# Designing a minibinder for a Pseudomonas helix-turn-helix transcriptional regulator

Target sequence: MELKKAFGKVFRWLRTQNGLSQEDFSDISGRTYISTLERGIHSPTIDRLEALAPMLRVHPITLLVCTYAAKDGVSPDVLLQRVREDIEGMQPPFTSPSELHPTQSQKSDEV

Starting binder: SSRIERLIRRGEEILRRYGFEEDSFLYQNFLEIAEGFREKGENEEIDEEDLQLLANFLEELLEEARRKEEEQQ

Every structure and binding outcome here is a computed prediction, with no measurement behind it.

## Design 1: Glu32Asp and Leu53Met

The binder's Glu32, in helix 2, hydrogen-bonds to target Tyr33 and His42 and pairs with Arg48. Leu53, in helix 3, rests against target Thr36 and Arg39. How do two conservative substitutions fare?

Prediction: The design binds worse than the start. Met53 keeps leucine's contacts and adds target Ser35, but Asp32 only leans on His42. One carbon shorter, it probably cannot reach glutamate's polar partners.

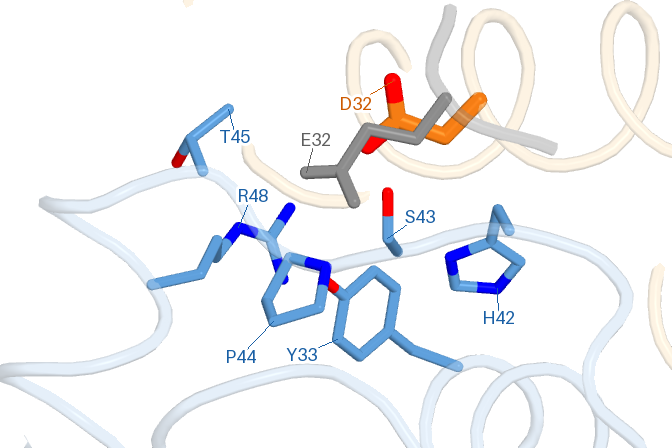
Glu32Asp near target Tyr33, His42 and Arg48, with the old side chain gray, the new one orange and target residues blue. Here and below, any dashes link polar atoms that lie close in one sampled model; the discussion ignores those that don't recur across predictions.

## Design 2: Glu39Tyr and Leu53Gly

Glu39, in helix 2, forms a salt bridge with target Lys4, while Leu53 covers Thr36 and Arg39. What do a ring and a glycine offer instead?

Prediction: A loss. Tyr39 merely grazes Lys4, and Gly53 hardly reaches Thr36. The missing charge pair and lost packing may both matter, and glycine tends to loosen helices.

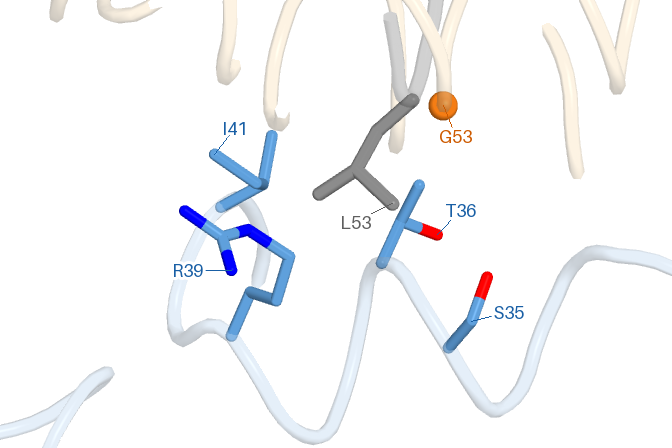
Leu53Gly beside target Ser35, Thr36, Arg39 and Ile41.

## Design 3: Asp47Tyr and Glu63Gln

The binder's loop residue Asp47 pairs with target Arg39, and Glu63, in helix 3, with Arg31. What happens when both become neutral?

Prediction: Binding is modelled as worse. Tyr47 only brushes Arg39, and Gln63 has no stable partner. The lost salt bridges are a plausible cause, though their shares cannot be separated.

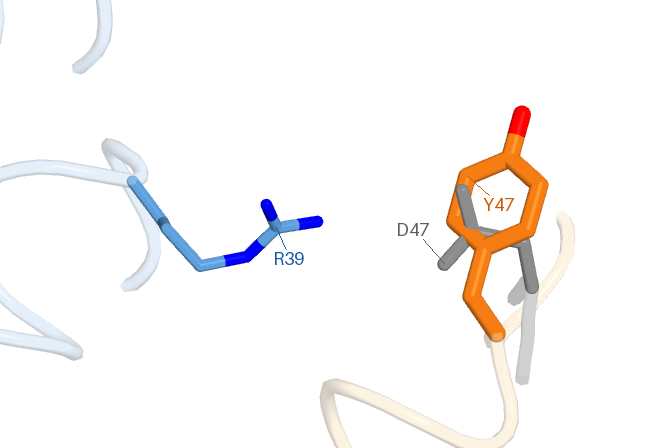
Asp47Tyr beside target Arg39.

## Design 4: Phe25Gln, Gly36Trp and Asn56Tyr

In helix 2, Phe25 lies against target Ser29 and Gly30, and Gly36 skims Ile41. In helix 3, Asn56 skims Arg31 and Thr32. What follows from one polar replacement and two larger side chains?

Prediction: A large loss, with no reliable binding pose. New contacts therefore cannot be read. The added rings may crowd the interface, or Phe25's nonpolar surface may be missed.

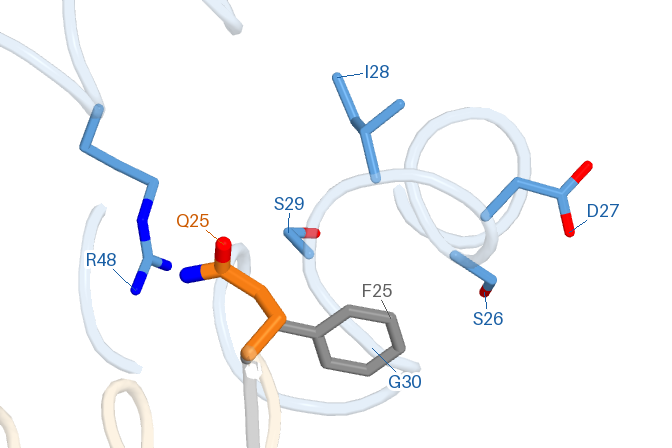
Phe25Gln, overlaid on the earlier design's pose, near target Ser29 and Gly30.

## Design 5: Phe37Tyr and Asp47Pro

Phe37, in helix 2, sits against target Ile41, and Asp47 pairs with Arg39. What do an added hydroxyl and a loop proline bring?

Prediction: The design binds better and becomes the incumbent, carrying both substitutions forward. Tyr37 stays on Ile41, while Pro47 makes no lasting target contact. The binder's Glu32 gains target Ser43 but loses its Arg48 salt bridge. These contacts do not readily explain the gain; proline may steady the loop.

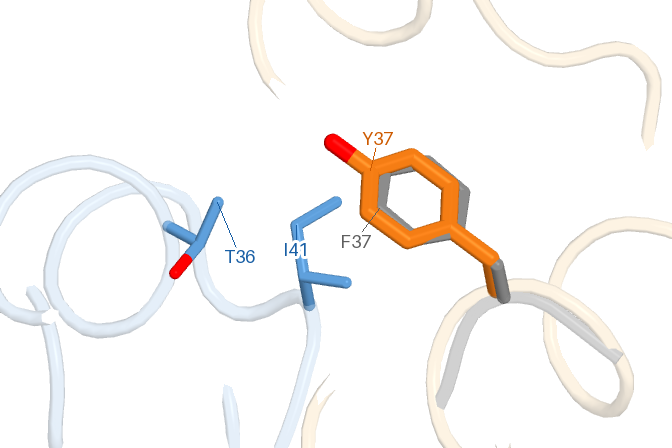
Phe37Tyr beside target Thr36 and Ile41.

## Design 6: Asn43Glu and Lys68Ile

Neither Asn43, in helix 2, nor Lys68, in helix 3, touches the target consistently. How does the binder respond when both substitutions make it more negative?

Prediction: It binds far worse than the incumbent. Glu43 lies near target Glu2, Ile68 remains out of contact, and the binder's Glu32 loses Ser43. Repulsion between the glutamates may contribute, but the contacts hardly account for so large a loss.

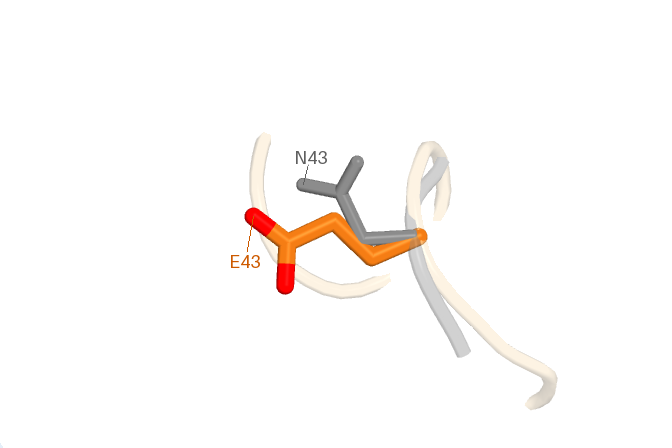
Asn43Glu, with no target residue close enough to be drawn.

## Design 7: Phe25Leu and Glu63Arg

Phe25 covers target Ser29 and Gly30, and Glu63 pairs with Arg31. What comes of a smaller hydrophobic residue and a reversed charge?

Prediction: Worse binding. Leu25 still finds target surface, now Ile28 and Ser29, whereas Arg63 finds no steady partner. The reversal is the likelier cause, since arginine cannot form a salt bridge with another arginine.

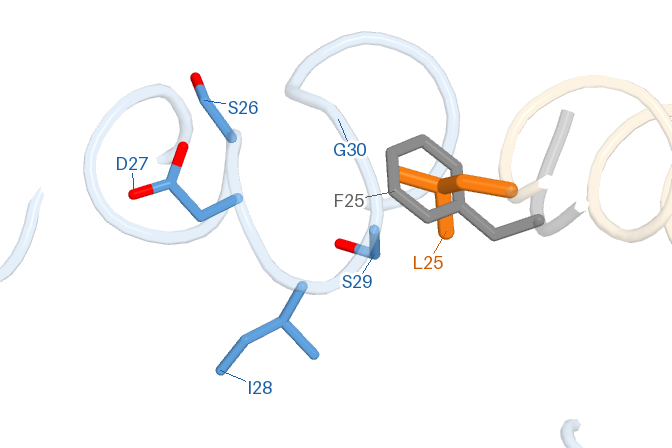
Phe25Leu near target Ile28, Ser29 and Gly30.

## Design 8: Phe25Asp, Lys40Tyr and Asp50Ala

Phe25 rests on target Ser29 and Gly30. Lys40, in helix 2, touches target Ile41 but sits near the like-charged Lys5. Asp50, in helix 3, touches Ile41 and pairs with Arg39. How does this redistribution of charge fare?

Prediction: The result is a loss. Tyr40 keeps Ile41 without the repulsion, but Asp25 only grazes Ile28 and Arg48, and Ala50 loses contact. Forfeiting packing and a salt bridge probably outweighs any relief.

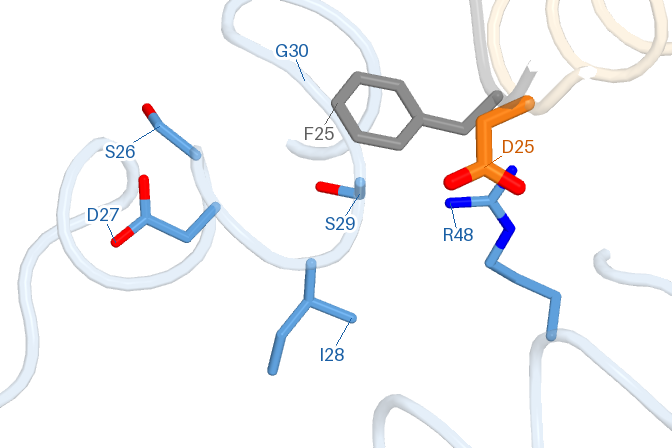
Phe25Asp near target Ile28, Ser29, Gly30 and Arg48.

## Design 9: Tyr37Phe and Glu63Gln

Tyr37 leans on target Ile41, and Glu63 pairs with Arg31. What if one gives up its hydroxyl and the other its charge?

Prediction: The design binds worse. Phe37 retains Ile41, while Gln63 lets go of Arg31. Designs 3 and 7 also lose ground without Glu63, suggesting that its salt bridge matters, although it is never changed alone.

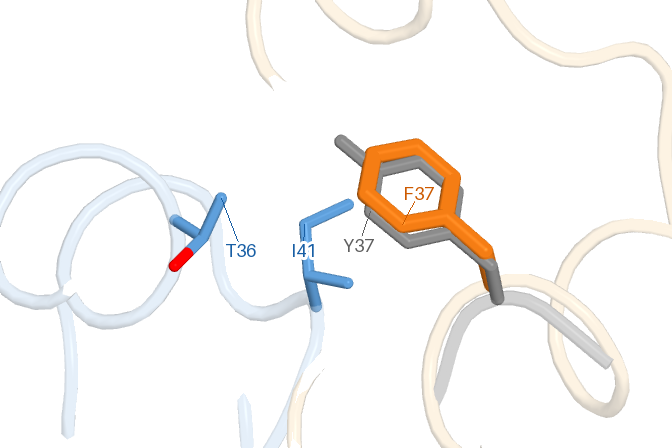
Tyr37Phe beside target Thr36 and Ile41.

## Design 10: Gln28Pro, Ile33Thr and Asn56Asp

In helix 2, Gln28 brushes target Arg48 and Ile33 sits against His42. Asn56 lightly touches Arg31 and Thr32. Where do a proline, a hydroxyl and an acid lead?

Prediction: To a loss. Thr33 adds a hydrogen bond to His42 and packing against Thr36, Asp56 remains marginal, and Pro28 drops out of contact. Proline lacks the backbone NH that helices rely on, so distortion of helix 2 may outweigh the new contacts.

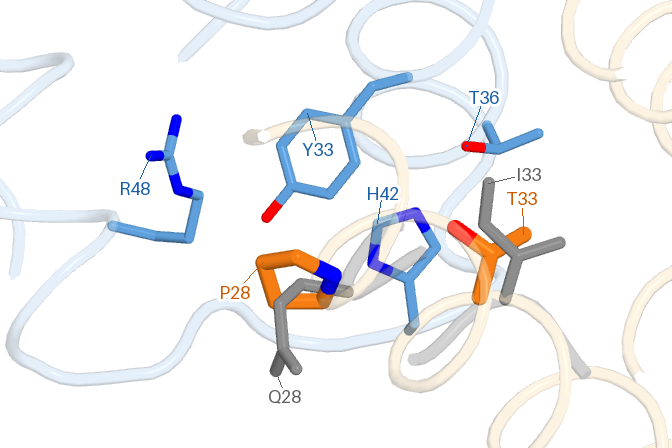
Ile33Thr and Gln28Pro near target Tyr33, Thr36, His42 and Arg48.

## Design 11: Phe25Ile, Lys40Ala and Glu45Pro

Phe25 meets target Ser29 and Gly30, Lys40 touches Ile41 near Lys5, and the binder's loop residue Glu45 has no regular target partner. What is the effect of two smaller side chains and another proline?

Prediction: A gain, so all three substitutions pass into the new incumbent. Ile25 keeps Ser29, while Ala40 and Pro45 stay clear of the target. Relief of the lysine repulsion or a stiffer loop could explain the improvement, but neither is isolated.

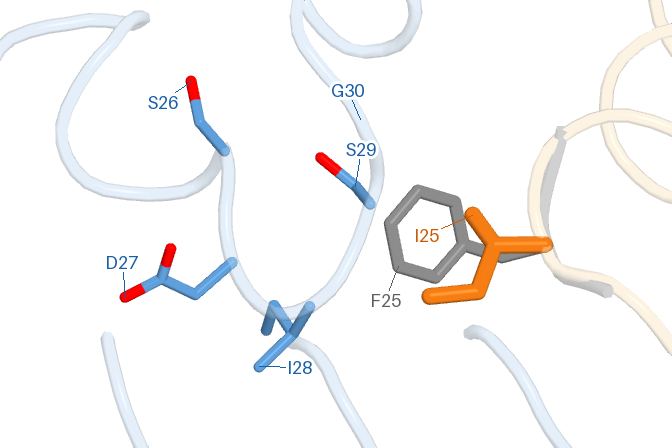
Phe25Ile near target Ile28, Ser29 and Gly30.

## Design 12: Glu32Gln, Tyr37Arg and Glu49Lys

Glu32 hydrogen-bonds to target Tyr33 and His42 and nestles against Ser43 and Pro44. Tyr37 now covers Thr36 and Ile41, and Glu49, in helix 3, pairs with Arg39. How does a more positive binding face perform?

Prediction: It binds far worse, and no trustworthy pose emerges. Two new positive charges near target Arg39 could be repulsive, and glutamine may not reproduce Glu32's hydrogen bonds.

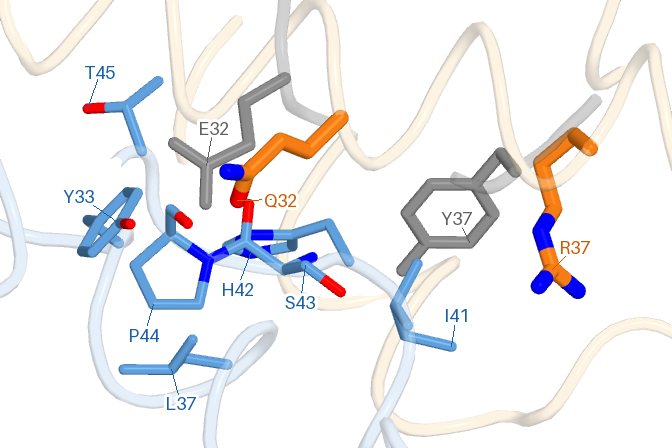
Glu32Gln and Tyr37Arg, overlaid on the earlier design's pose, near target Tyr33, Ile41 and His42.

## Design 13: Leu15Ile, Tyr37Ala and Ala65Gly

Leu15, in helix 1, and Ala65, in helix 3, have no stable target contacts. Tyr37 lies against target Thr36 and Ile41. What happens when all three are replaced?

Prediction: Binding is about unchanged, and the incumbent stays. Ile15 and Gly65 remain out of contact, and Ala37 scarcely reaches Ile41. The ring appears dispensable here, though the binder's Glu32 regains its salt bridge to target Arg48, which may compensate.

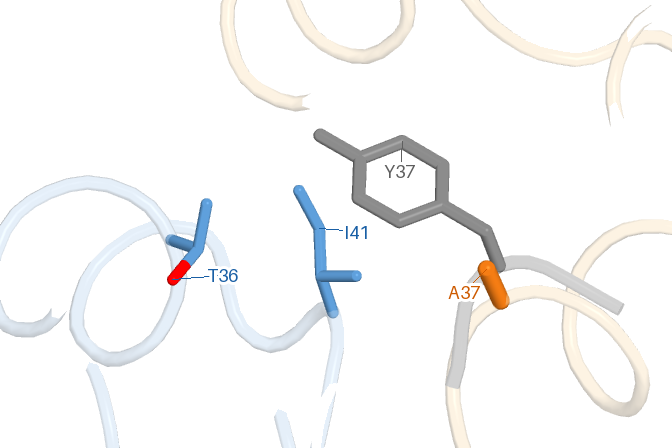
Tyr37Ala beside target Thr36 and Ile41.

## Design 14: Gln28Val, Glu32Asp and Leu53Tyr

Gln28 skims target Arg48, Glu32 bonds to Tyr33 and His42, and Leu53 fits against Ser35, Thr36 and Arg39. What do a branched residue, a shorter acid and a ring make of these sites?

Prediction: A large loss, leaving the pose uncertain. Aspartate may again fall short, as in design 1, and tyrosine may be too bulky for leucine's place.

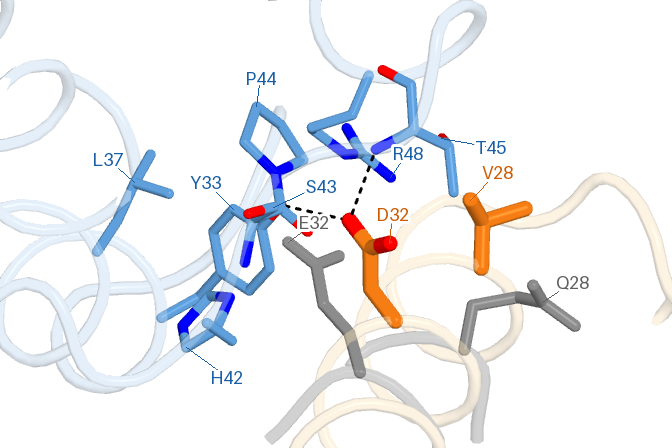
Glu32Asp and Gln28Val near target Tyr33, His42 and Arg48.

## Design 15: Phe57Trp and Glu60Leu

In helix 3, Phe57 just reaches target Thr32. Glu60 hydrogen-bonds to the backbone of Arg31 and Thr32, and to Thr32's side chain. How does a more hydrophobic surface compare?

Prediction: Binding is far worse. Trp57 settles against Ser29 and Thr32, but Leu60 merely brushes Ile28, and the binder's Asn29 loses its hydrogen bond to target Ser29. Added packing apparently cannot replace the polar network.

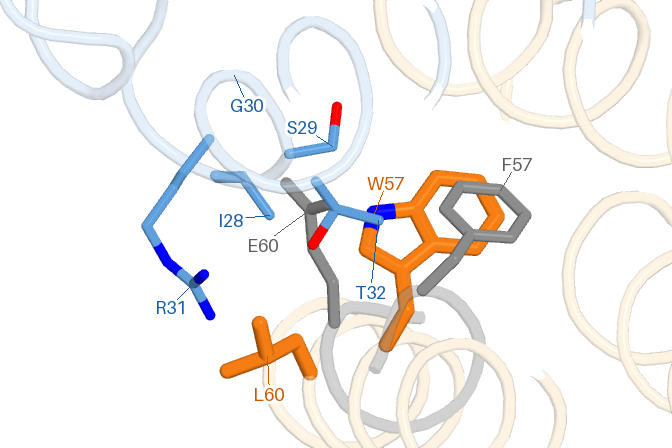
Glu60Leu and Phe57Trp near target Ile28, Ser29, Arg31 and Thr32.

## Design 16: Tyr37Phe and Glu60Ser

Tyr37 covers target Thr36 and Ile41, while Glu60 bonds to Arg31 and Thr32. What results from phenylalanine at one site and a small polar residue at the other?

Prediction: A large loss. Phe37 keeps Ile41, Ser60 hardly touches Thr32, and the binder's Glu32 loses His42. Since position 37 tolerates alanine in design 13, Glu60Ser is the stronger suspect. Like leucine, serine lacks a carboxylate to cap the backbone at the start of the target's helix.

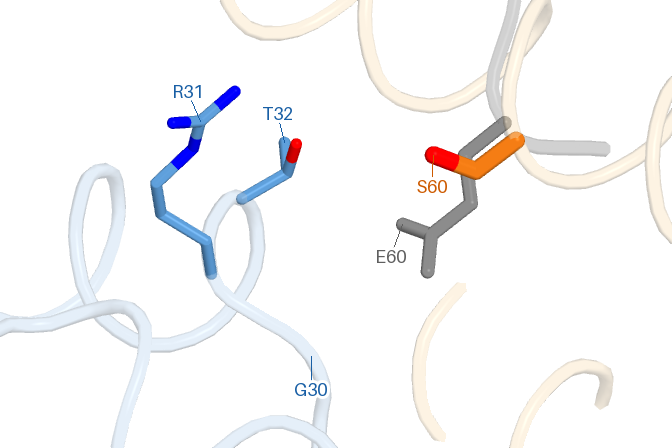
Glu60Ser beside target Gly30, Arg31 and Thr32.

## What this target wants from a binder

Design 11 is the overall best, carrying Phe25Ile, Phe37Tyr, Lys40Ala, Glu45Pro and Asp47Pro. It is predicted to bind far better than the start, with a confidently modelled interface.

Final binder: SSRIERLIRRGEEILRRYGFEEDSILYQNFLEIAEGYREAGENEPIPEEDLQLLANFLEELLEEARRKEEEQQ

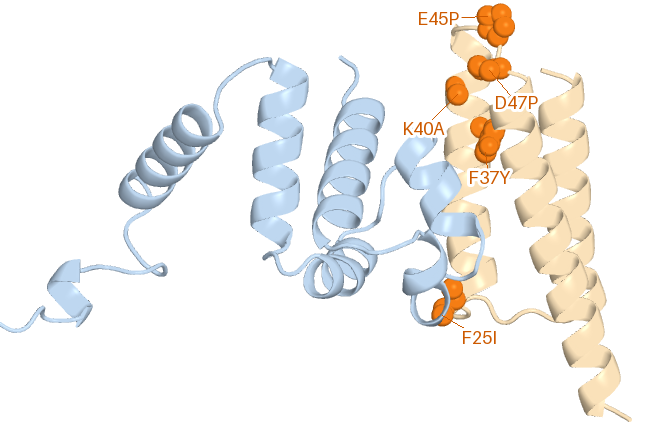
The final complex, with the target pale blue, the binder pale orange and side chains that differ from the start as orange spheres.

The predictions favor two glutamate anchors on the binder: Glu60 against target Arg31 and Thr32, and Glu32 against Tyr33 and His42. Every design replacing either is predicted to bind worse, though always alongside other substitutions. Around them, the best design keeps acids facing the target's positive charges: Glu63 at Arg31, Glu49 and Asp50 at Arg39, and Glu39 at Lys4. The binder's Asn29, never varied, hydrogen-bonds to target Ser29 and Arg48.

For packing, the predictions favor moderate hydrophobic side chains, with Leu53 against target Ser35, Thr36 and Arg39, Ile25 against Ser29, and Ile33 against His42. Binder position 37 appears more forgiving, accepting tyrosine or alanine. Prolines in the loop between helices 2 and 3 accompany both predicted gains, even at the cost of Asp47's salt bridge.

The predictions argue against shortening or neutralizing the anchors, bringing like charges together, forcing large rings into the contact face, and placing proline within helix 2.